# Fitting a minibinder to the strands of a DUF1579 protein

How do you grip a surface where oily and charged side chains sit side by side? This site on a bacterial DUF1579 domain-containing protein is built mostly of β-strands and mixes aromatic rings and methionines with lysines and glutamates. A binder has to cover the greasy parts without leaving buried polar groups short of partners.

The target sequence: MKKLNVLTIVIVLLFQVNTLHSQSDDSNYYKDWEGMWYEVIDGKTNEFPSFVVTKSLYDSSYEEVWMQGKGGHYGKAWRAFDGRTKKWDFAWISTDGLFQLWEGKKVDGIWYIYKYFVLDNGEKVLSRQAFIVNDKTHMTRTSEHSRDEGKTWTLRFTENFVKK

The starting design, an 83-residue minibinder: MSFFDRLKRRLRGSGLSREELYDRFVDALMSGDVEEAFALFDVLLESSPDSSSIRYFARRRRRSPFDGYRADDDSDETLYDAD

Folding the sequences together gives this model.
């Protein structure tokens, strides 16, 4: 009688369940997003939030207010899972007259937002940003640029946030 | 004096403690009253005992948090939308 390796079967089944569960949870990527988020720098949490998130018009849709500085400088955003395209898209407007649309794409389990920019010298750069979900109260934000259409990436910054 | 400056002056003269002002700031933020929230923020930031908060928010007003830079990143370049 052929003995099956039960541990190997269980490991494969657990991997398959985790993989399927991750894919089926795309609209839940930001399920713990709502709240006040504070940057942590060198182990010290800022006194004021960097941004605040409230639920928008439907589940998996959010409105954000980002503090850009004193003197009433701020920006507003929508971050939402579009039920038709199945993507986390992003829209931004700020008091200094900036309006932006960023397109969502999932890469290796992480939802990025993407936008092209043109530098003063005419060079085109692709920017992407992500929130890496560490747990319900901890997220890491990354920003990267590519000058070769997304083949290679240069890290611009990493920011760590805690929700209070 | 601007409306924003008048609102800040009213808040400074309100007799509210720093803790009370912060509670109002949170309430205004969460209710979407951004004008009141940011007037309270400015007043609270001016009296902050933490100079790192002052420097942090002074630097951030110059650039969008979604164009990929922090104010102190010397590799930053002016960015424009591509079409």
């Amino acid at each position: 009688m052929k003995k099956l390796n039960v541990l190997t079967i269980v490991i494969v089944l657990l991997f398959q369940v985790n993989t399927l569960h991750s894919q089926s949870d795309d609209s839940n990527y930001y399920k713990d997003w709502e709240g006040m988020w504070y940057e942590v720098i060198d182990g010290k949490t800022n006194e004021f939030p960097s941004f605040v998130v409230t639920k928008s018009l439907y589940d998996s849709s959010y409105e954000e207010v980002w503090m850009q500085g004193k003197g009433g400088h701020y920006g507003k955003a929508w971050r939402a899972f579009d039920g038709r395209t199945k993507k986390w898209d992003f829209a931004w407007i700020s008091t200094d007259g900036l309006f932006q649309l960023w397109e969502g794409k999932k890469v290796d389990g992480i939802w990025y937002i993407y936008k092209y920019f043109v530098l003063d010298n005419g060079e085109k750069v692709l920017s992407r940003q992500a929130f890496i979900v560490n747990d319900k109260t901890h997220m890491t934000r990354t920003s990267e640029h590519s000058r070769d259409e997304g083949k290679t990436w240069t890290l611009r910054f990493t920011e760590n946030f805690v929700k209070k | 004096m601007s409306f924003f400056d008048r609102l800040k002056r009213r808040l400074r003269g309100s007799g509210l403690s720093r803790e009370e002002l912060y509670d109002r700031f949170v309430d205004a933020l969460m209710s979407g009253d951004v004008e009141e929230a940011f007037a309270l923020f400015d007043v609270l930031l001016e009296s902050s005992p933490d100079s790192s908060s002052i420097r942090y928010f002074a630097r951030r007003r110059r650039r969008s948090p979604f164009d990929g830079y922090r104010a102190d990143d010397d590799s930053d370049e002016t960015l424009y939308d591509a079409d």

Every structure and effect described here comes from computational prediction, and none has been measured. Each mutant is built on the best design so far, the baseline, and its swaps carry forward only if it improves on that design.

## 1. R18->Y, S52->E and D76->W

Binder R18 forms a salt bridge with target E47, S52 grazes target K44, and D76 has no steady partner. The predicted change in binding is essentially none, so the baseline stays.

Y18 hydrogen-bonds to target E47 and W76 rests on target F157, while binder Y22 loses its hydrogen bond to target Y38. The gains and losses may cancel.

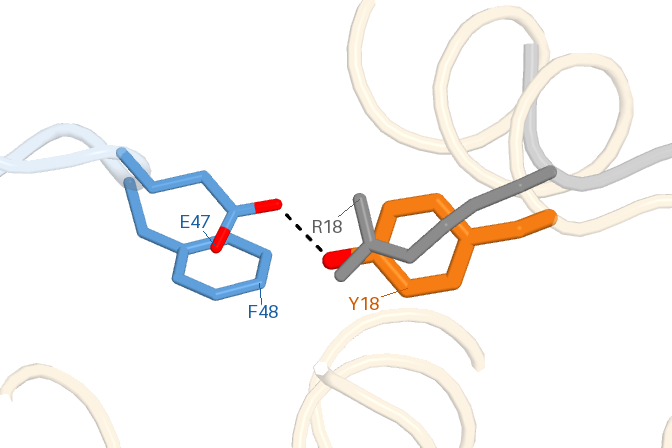
R18->Y beside target E47 and F48, with the old side chain in gray, the new one in orange and target residues in blue. Dashes in these pictures mark polar contacts in a single prediction; the description keeps to bonds found in a majority of the models.

## 2. F25->Q and F38->A

Binder F25 lies against target F48, P49 and M67, and F38 covers target V65, M67, G72 and Y74. What these swaps do, basically, is cut predicted binding sharply.

Q25 only brushes target F48, and A38 reaches just target G72 and Y74. Neither touches target M67, so lost hydrophobic cover is the likely cause.

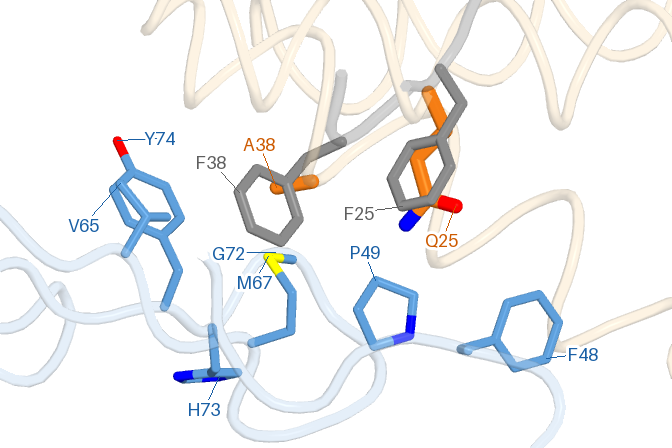
F38->A and F25->Q with target F48, P49, V65, M67, G72 and Y74.

## 3. L29->V, F41->N and R60->Y

Binder L29 touches target V52, F41 sits on target F48 and M67, and R60 leans on target Q68. With these swaps built in, the target is expected to find the binder a far looser partner.

The mutant cannot be placed reliably, so its contacts are unknown. Trading an interface ring for a small polar amide is one plausible cost.

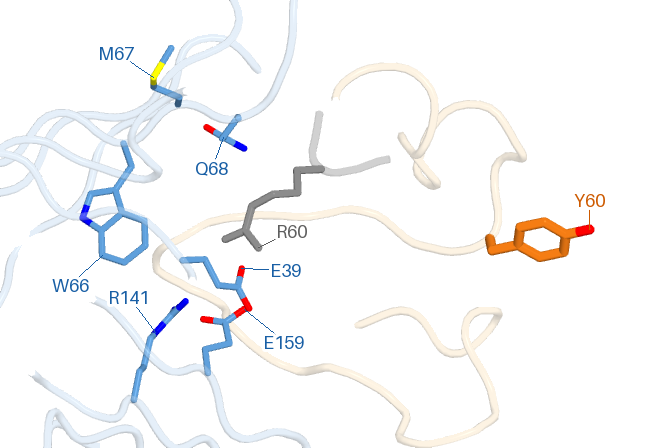
R60->Y, with the mutant laid onto the earlier design's pose, near target E39, W66, M67, Q68, R141 and E159.

## 4. R18->H, Y22->H and D50->Q

Binder R18 and D50 form salt bridges with target E47 and K44, respectively. Binder Y22 touches target F48 and hydrogen-bonds to target Y38 and the E47 backbone. The computed change in binding is a large decrease.

No dependable bound arrangement emerges. Glutamine is neutral and histidine mostly so, which probably costs both salt bridges, and histidine also lacks tyrosine's reach.

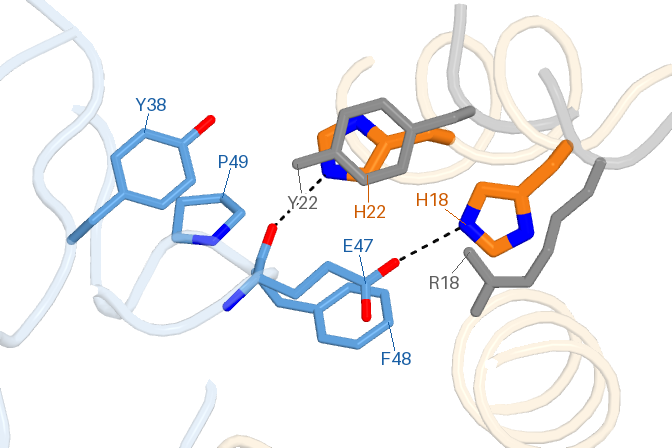
Y22->H and R18->H with target Y38, E47, F48 and P49.

## 5. R18->Y, V34->L and A82->I

Binder R18 pairs with target E47, and V34 meets target V65, Y74 and K76. Binder A82 touches target Y116 and F117, bonding backbone to backbone with the former. In short, these swaps boost predicted binding, and all three enter the baseline.

Y18 lies against target E47 and hydrogen-bonds to it, L34 keeps valine's partners, and I82 has no steady contact. The larger leucine may fill its patch better, but the contacts do not single out a cause.

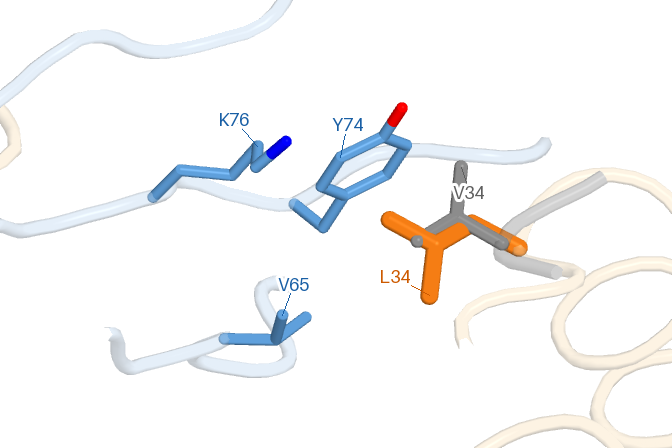
V34->L with target V65, Y74 and K76.

## 6. R61->V and R63->K

In the new baseline, binder R61 rests on target H73, and R63 skims target F157 and E159. Put these swaps in, and the target is predicted to meet a much looser partner.

V61 only grazes target Q68, G69 and K70, K63 has no steady partner, and binder F25 loses target M67. Valine branches close to the backbone and may sit poorly in helix 4, though the lysine could also contribute.

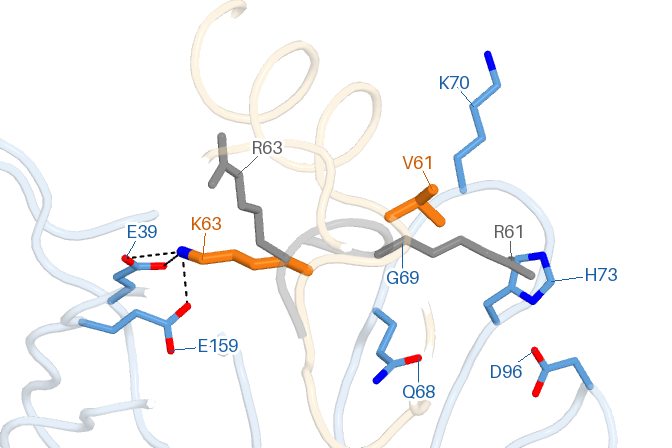
R61->V and R63->K with target Q68, G69, K70, H73 and E159.

## 7. R61->S and D81->P

Binder R61 touches target H73, while D81, in the binder's short strand, has no steady contact in this baseline. The predicted change in binding is an increase, and this mutant becomes the baseline.

S61 hydrogen-bonds to target H73 and pairs its backbone with that of target Q68. P81 lies on target F117, and binder E46 gains a salt bridge to target K70. A small polar serine may let helix 4 settle closer, while proline offers the aromatic ring a nonpolar face. Either swap, or both, could be responsible.

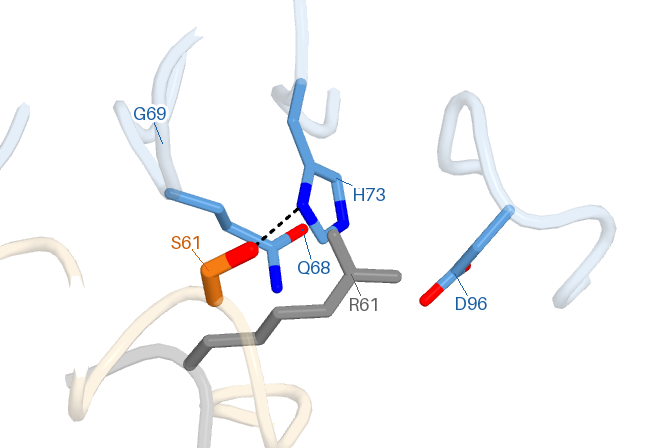
R61->S with target Q68, G69, H73 and D96.

## 8. Y22->W, F25->I and Y56->R

Binder Y22 and F25 both touch target F48, while Y56 hydrogen-bonds to target E39 and S50 and rests on target I41. What this trio does is greatly weaken modelled binding.

The binder's placement becomes uncertain. All three swaps reshape aromatic contacts, which suggests that a different bulky side chain is not necessarily a substitute.

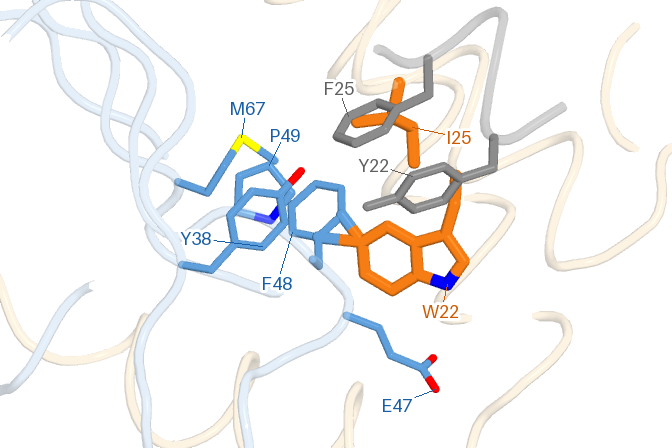
Y22->W and F25->I with target Y38, E47, F48, P49 and M67.

## 9. T78->W and L79->N

Binder T78 hydrogen-bonds through its backbone to target D120, and L79 nestles among target F117, L119, V125 and H145. With these swaps, the target is expected to hold the binder far more loosely.

W78 reaches target V125, H145 and R156 but drops the backbone bonds, and N79 only skims target L119 and D120. The new ring apparently cannot repay the loss of those bonds and the leucine.

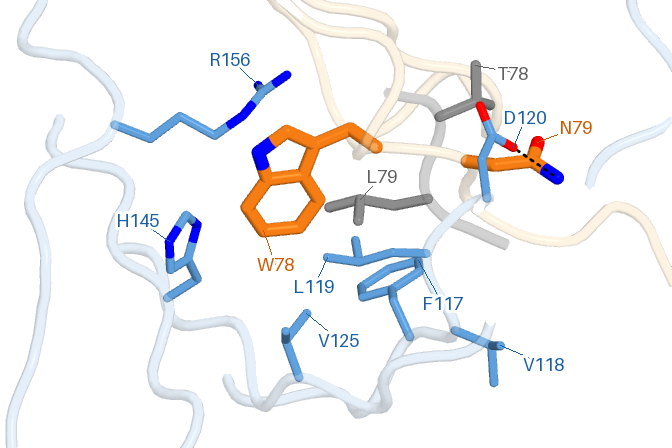
T78->W and L79->N with target F117, L119, D120, V125, H145 and R156.

## 10. L44->V, F57->M and T78->W

Binder L44 touches target F48, F57 spans target F48, M67 and Q68, and T78 bonds to target D120. The predicted effect on binding is a steep decrease.

V44 still meets target F48, but M57 merely brushes target M67 and G69, and W78 again lacks the backbone bonds. Flexible methionine may be a poor stand-in for a flat ring, although the loss at position 78 could matter as much.

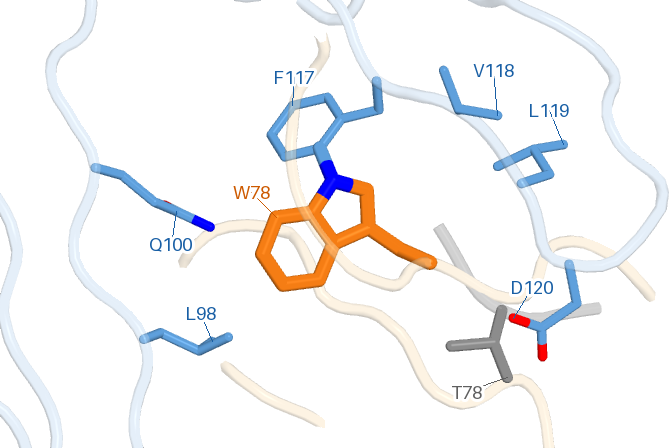
T78->W with target L98, Q100, F117, V118, L119 and D120.

## 11. F4->Q, D42->T and P65->E

Binder F4 touches target G71, and D42 engages target K70 and G71. Binder P65 lies against target W66, Q68 and W92, its backbone bonded to target Q129 and R141. Put simply, these swaps slash predicted binding.

None of the new residues holds a steady contact. A carboxylate probably suits the tryptophan-lined patch less well than proline's compact ring, though all three losses may count.

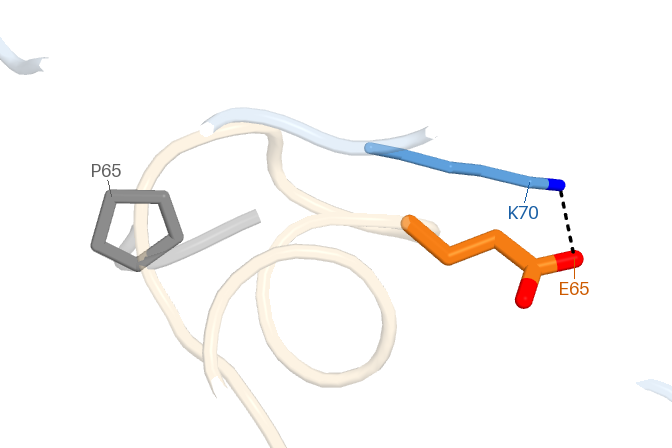
P65->E, with the old binder laid onto the new pose, near target K70.

## 12. M30->Q, D42->M and Y80->L

Binder M30 covers target M36 and V52, D42 bonds to the backbone of target G71, and Y80 hydrogen-bonds to target V118 and D120. Engineered this way, the binder is predicted to make a far looser partner.

Q30 keeps only target M36, M42 touches target G71 without a hydrogen bond, and L80 has no steady partner. The cost plausibly combines lost hydrogen bonds with thinner hydrophobic cover.

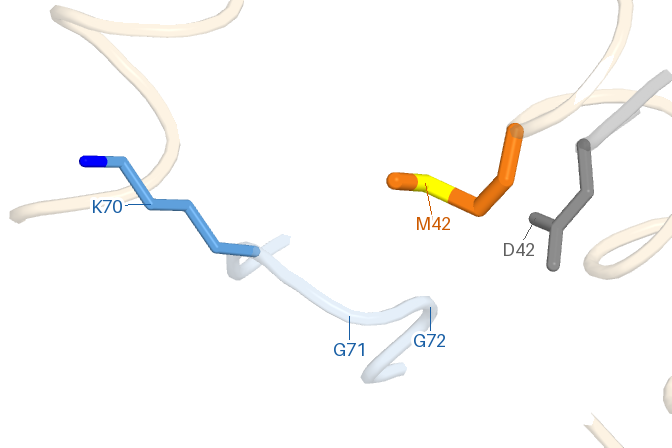
D42->M with target K70, G71 and G72.

## 13. E46->Q and D50->L

Binder E46 forms a salt bridge with target K70, while D50 hardly touches target E47. The modelled change in binding is a large drop.

Q46 loses the bridge, and L50 remains at the fringe. The missing charge pair is a likely factor, and the aspartate may also have helped shape the loop before helix 4.

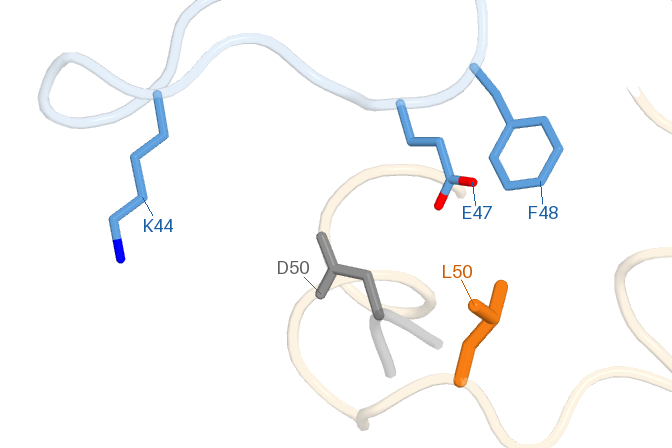
D50->L with target K44, E47 and F48.

## 14. S51->P, R70->A and T78->V

Binder S51 has no steady contact, and T78 bonds to target D120. Binder R70 rests on target F157 and pairs with target E159, despite the like charge of target R141 nearby. What these swaps do, in essence, is severely reduce predicted binding.

There is no trustworthy pose to inspect. Removing the arginine's contacts or altering local backbone preferences might explain the result.

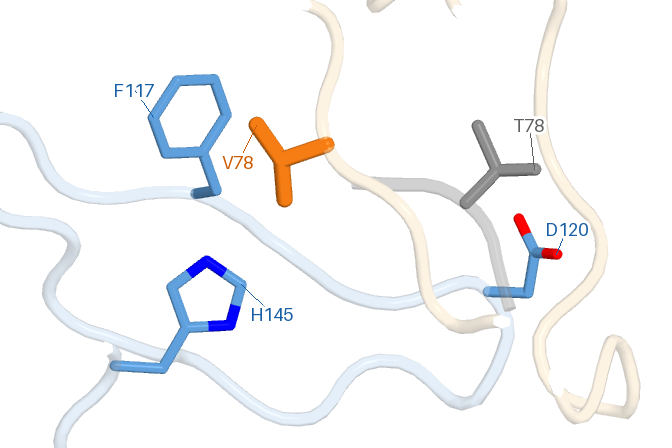
T78->V, with the mutant laid onto the earlier design's pose, near target F117, D120 and H145.

## 15. D42->E, R60->K and D72->W

Binder D42 engages target K70 and G71, R60 hydrogen-bonds to the backbones of target S50 and M67, and D72 grazes target R156. Given these swaps, the target is expected to find a much weaker partner.

E42 adds a bond to target G72, K60 forms salt bridges with target E39 and E159, and W72 touches target T154. Those gains make the result hard to explain, though arginine's backbone bonds are gone, as is the bridge from binder E46 to target K70.

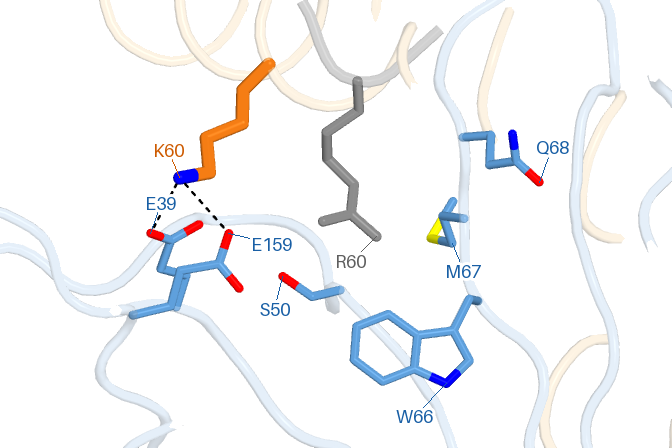
R60->K with target E39, S50, W66, M67, Q68 and E159.

## 16. D50->M and T78->F

Binder D50 brushes target E47, and T78 makes its backbone bonds to target D120. The computed effect on binding is a large decrease.

M50 has no steady partner, F78 only grazes target D120, and binder F57 loses target F48. As with tryptophan, a large ring at position 78 seems to pull the backbone away from its partner, though this swap is not tested alone.

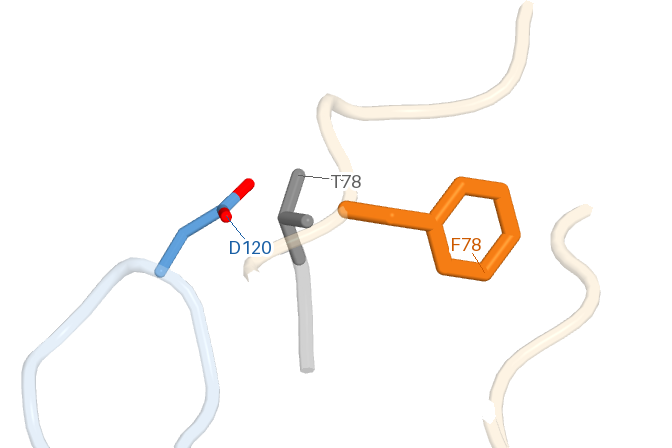
T78->F beside target D120.

## 17. E46->D and S48->Y

Binder E46 pairs with target K70, and S48 hydrogen-bonds to target E47. Build in these swaps, and the target's predicted grip is far looser.

D46 keeps the salt bridge, but Y48 has no steady contact. Packing shifts elsewhere, with binder L34 losing target Y74 and binder F38 losing target M67. The shorter acid or the bulkier loop residue may nudge helix 3 out of position.

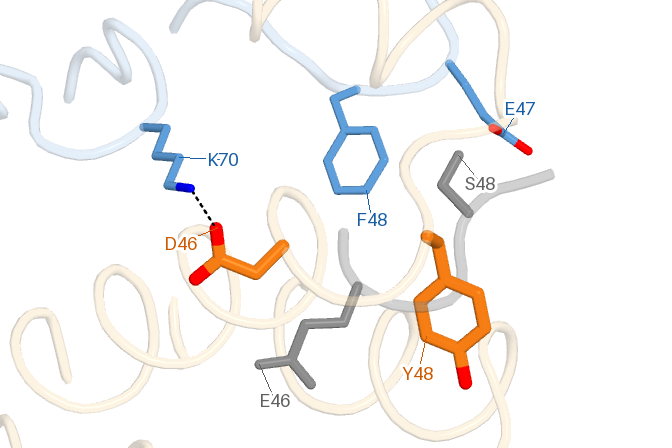
E46->D and S48->Y with target E47, F48 and K70.

## What this target wants from a binder

The best design is mutant 7, which carries R18->Y, V34->L, R61->S, D81->P and A82->I. It is predicted to bind far better than the starting design, with a confidently modelled interface.

Its sequence: MSFFDRLKRRLRGSGLSYEELYDRFVDALMSGDLEEAFALFDVLLESSPDSSSIRYFARRSRRSPFDGYRADDDSDETLYPID

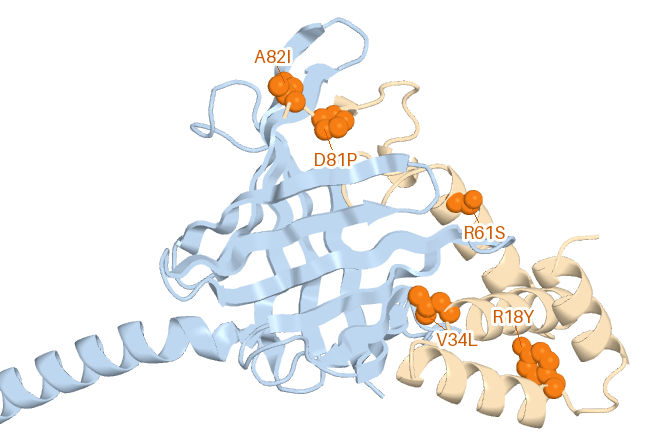
The final complex, with the target in pale blue, the binder in pale orange and side chains that differ from the start as orange spheres.

Because the swaps come in groups, lessons about single positions are inferences. The predictions favor an aromatic core, with binder Y22, F25, F38, F41 and F57 covering the patch around target F48 and M67. Aliphatic L29, M30 and L34 extend that cover. Binder P65 and F66 supply nonpolar rings for a second patch around target W66 and W92, although F66 is never varied.

Around the core, the predictions favor well-placed polar groups: acidic binder D42 and E46 near target K70, tyrosine at 56 for target E39 and S50, arginine at 60 for the target backbone, and small serines at 48 and 61 for target E47 and H73.

At the binder's tail, they favor backbone hydrogen bonds from T78, Y80 and I82 to target D120, V118 and Y116, the last of which is present again in the final design. Between those bonds, nonpolar binder L79 and P81 cover target F117.

The changes to avoid, on these predictions, are shrinking the core rings or making them polar, putting a charge at binder position 65, and adding bulk at 78. Even swaps that preserve charge deserve caution, and a new contact at the edge may not repay the loss of an established one.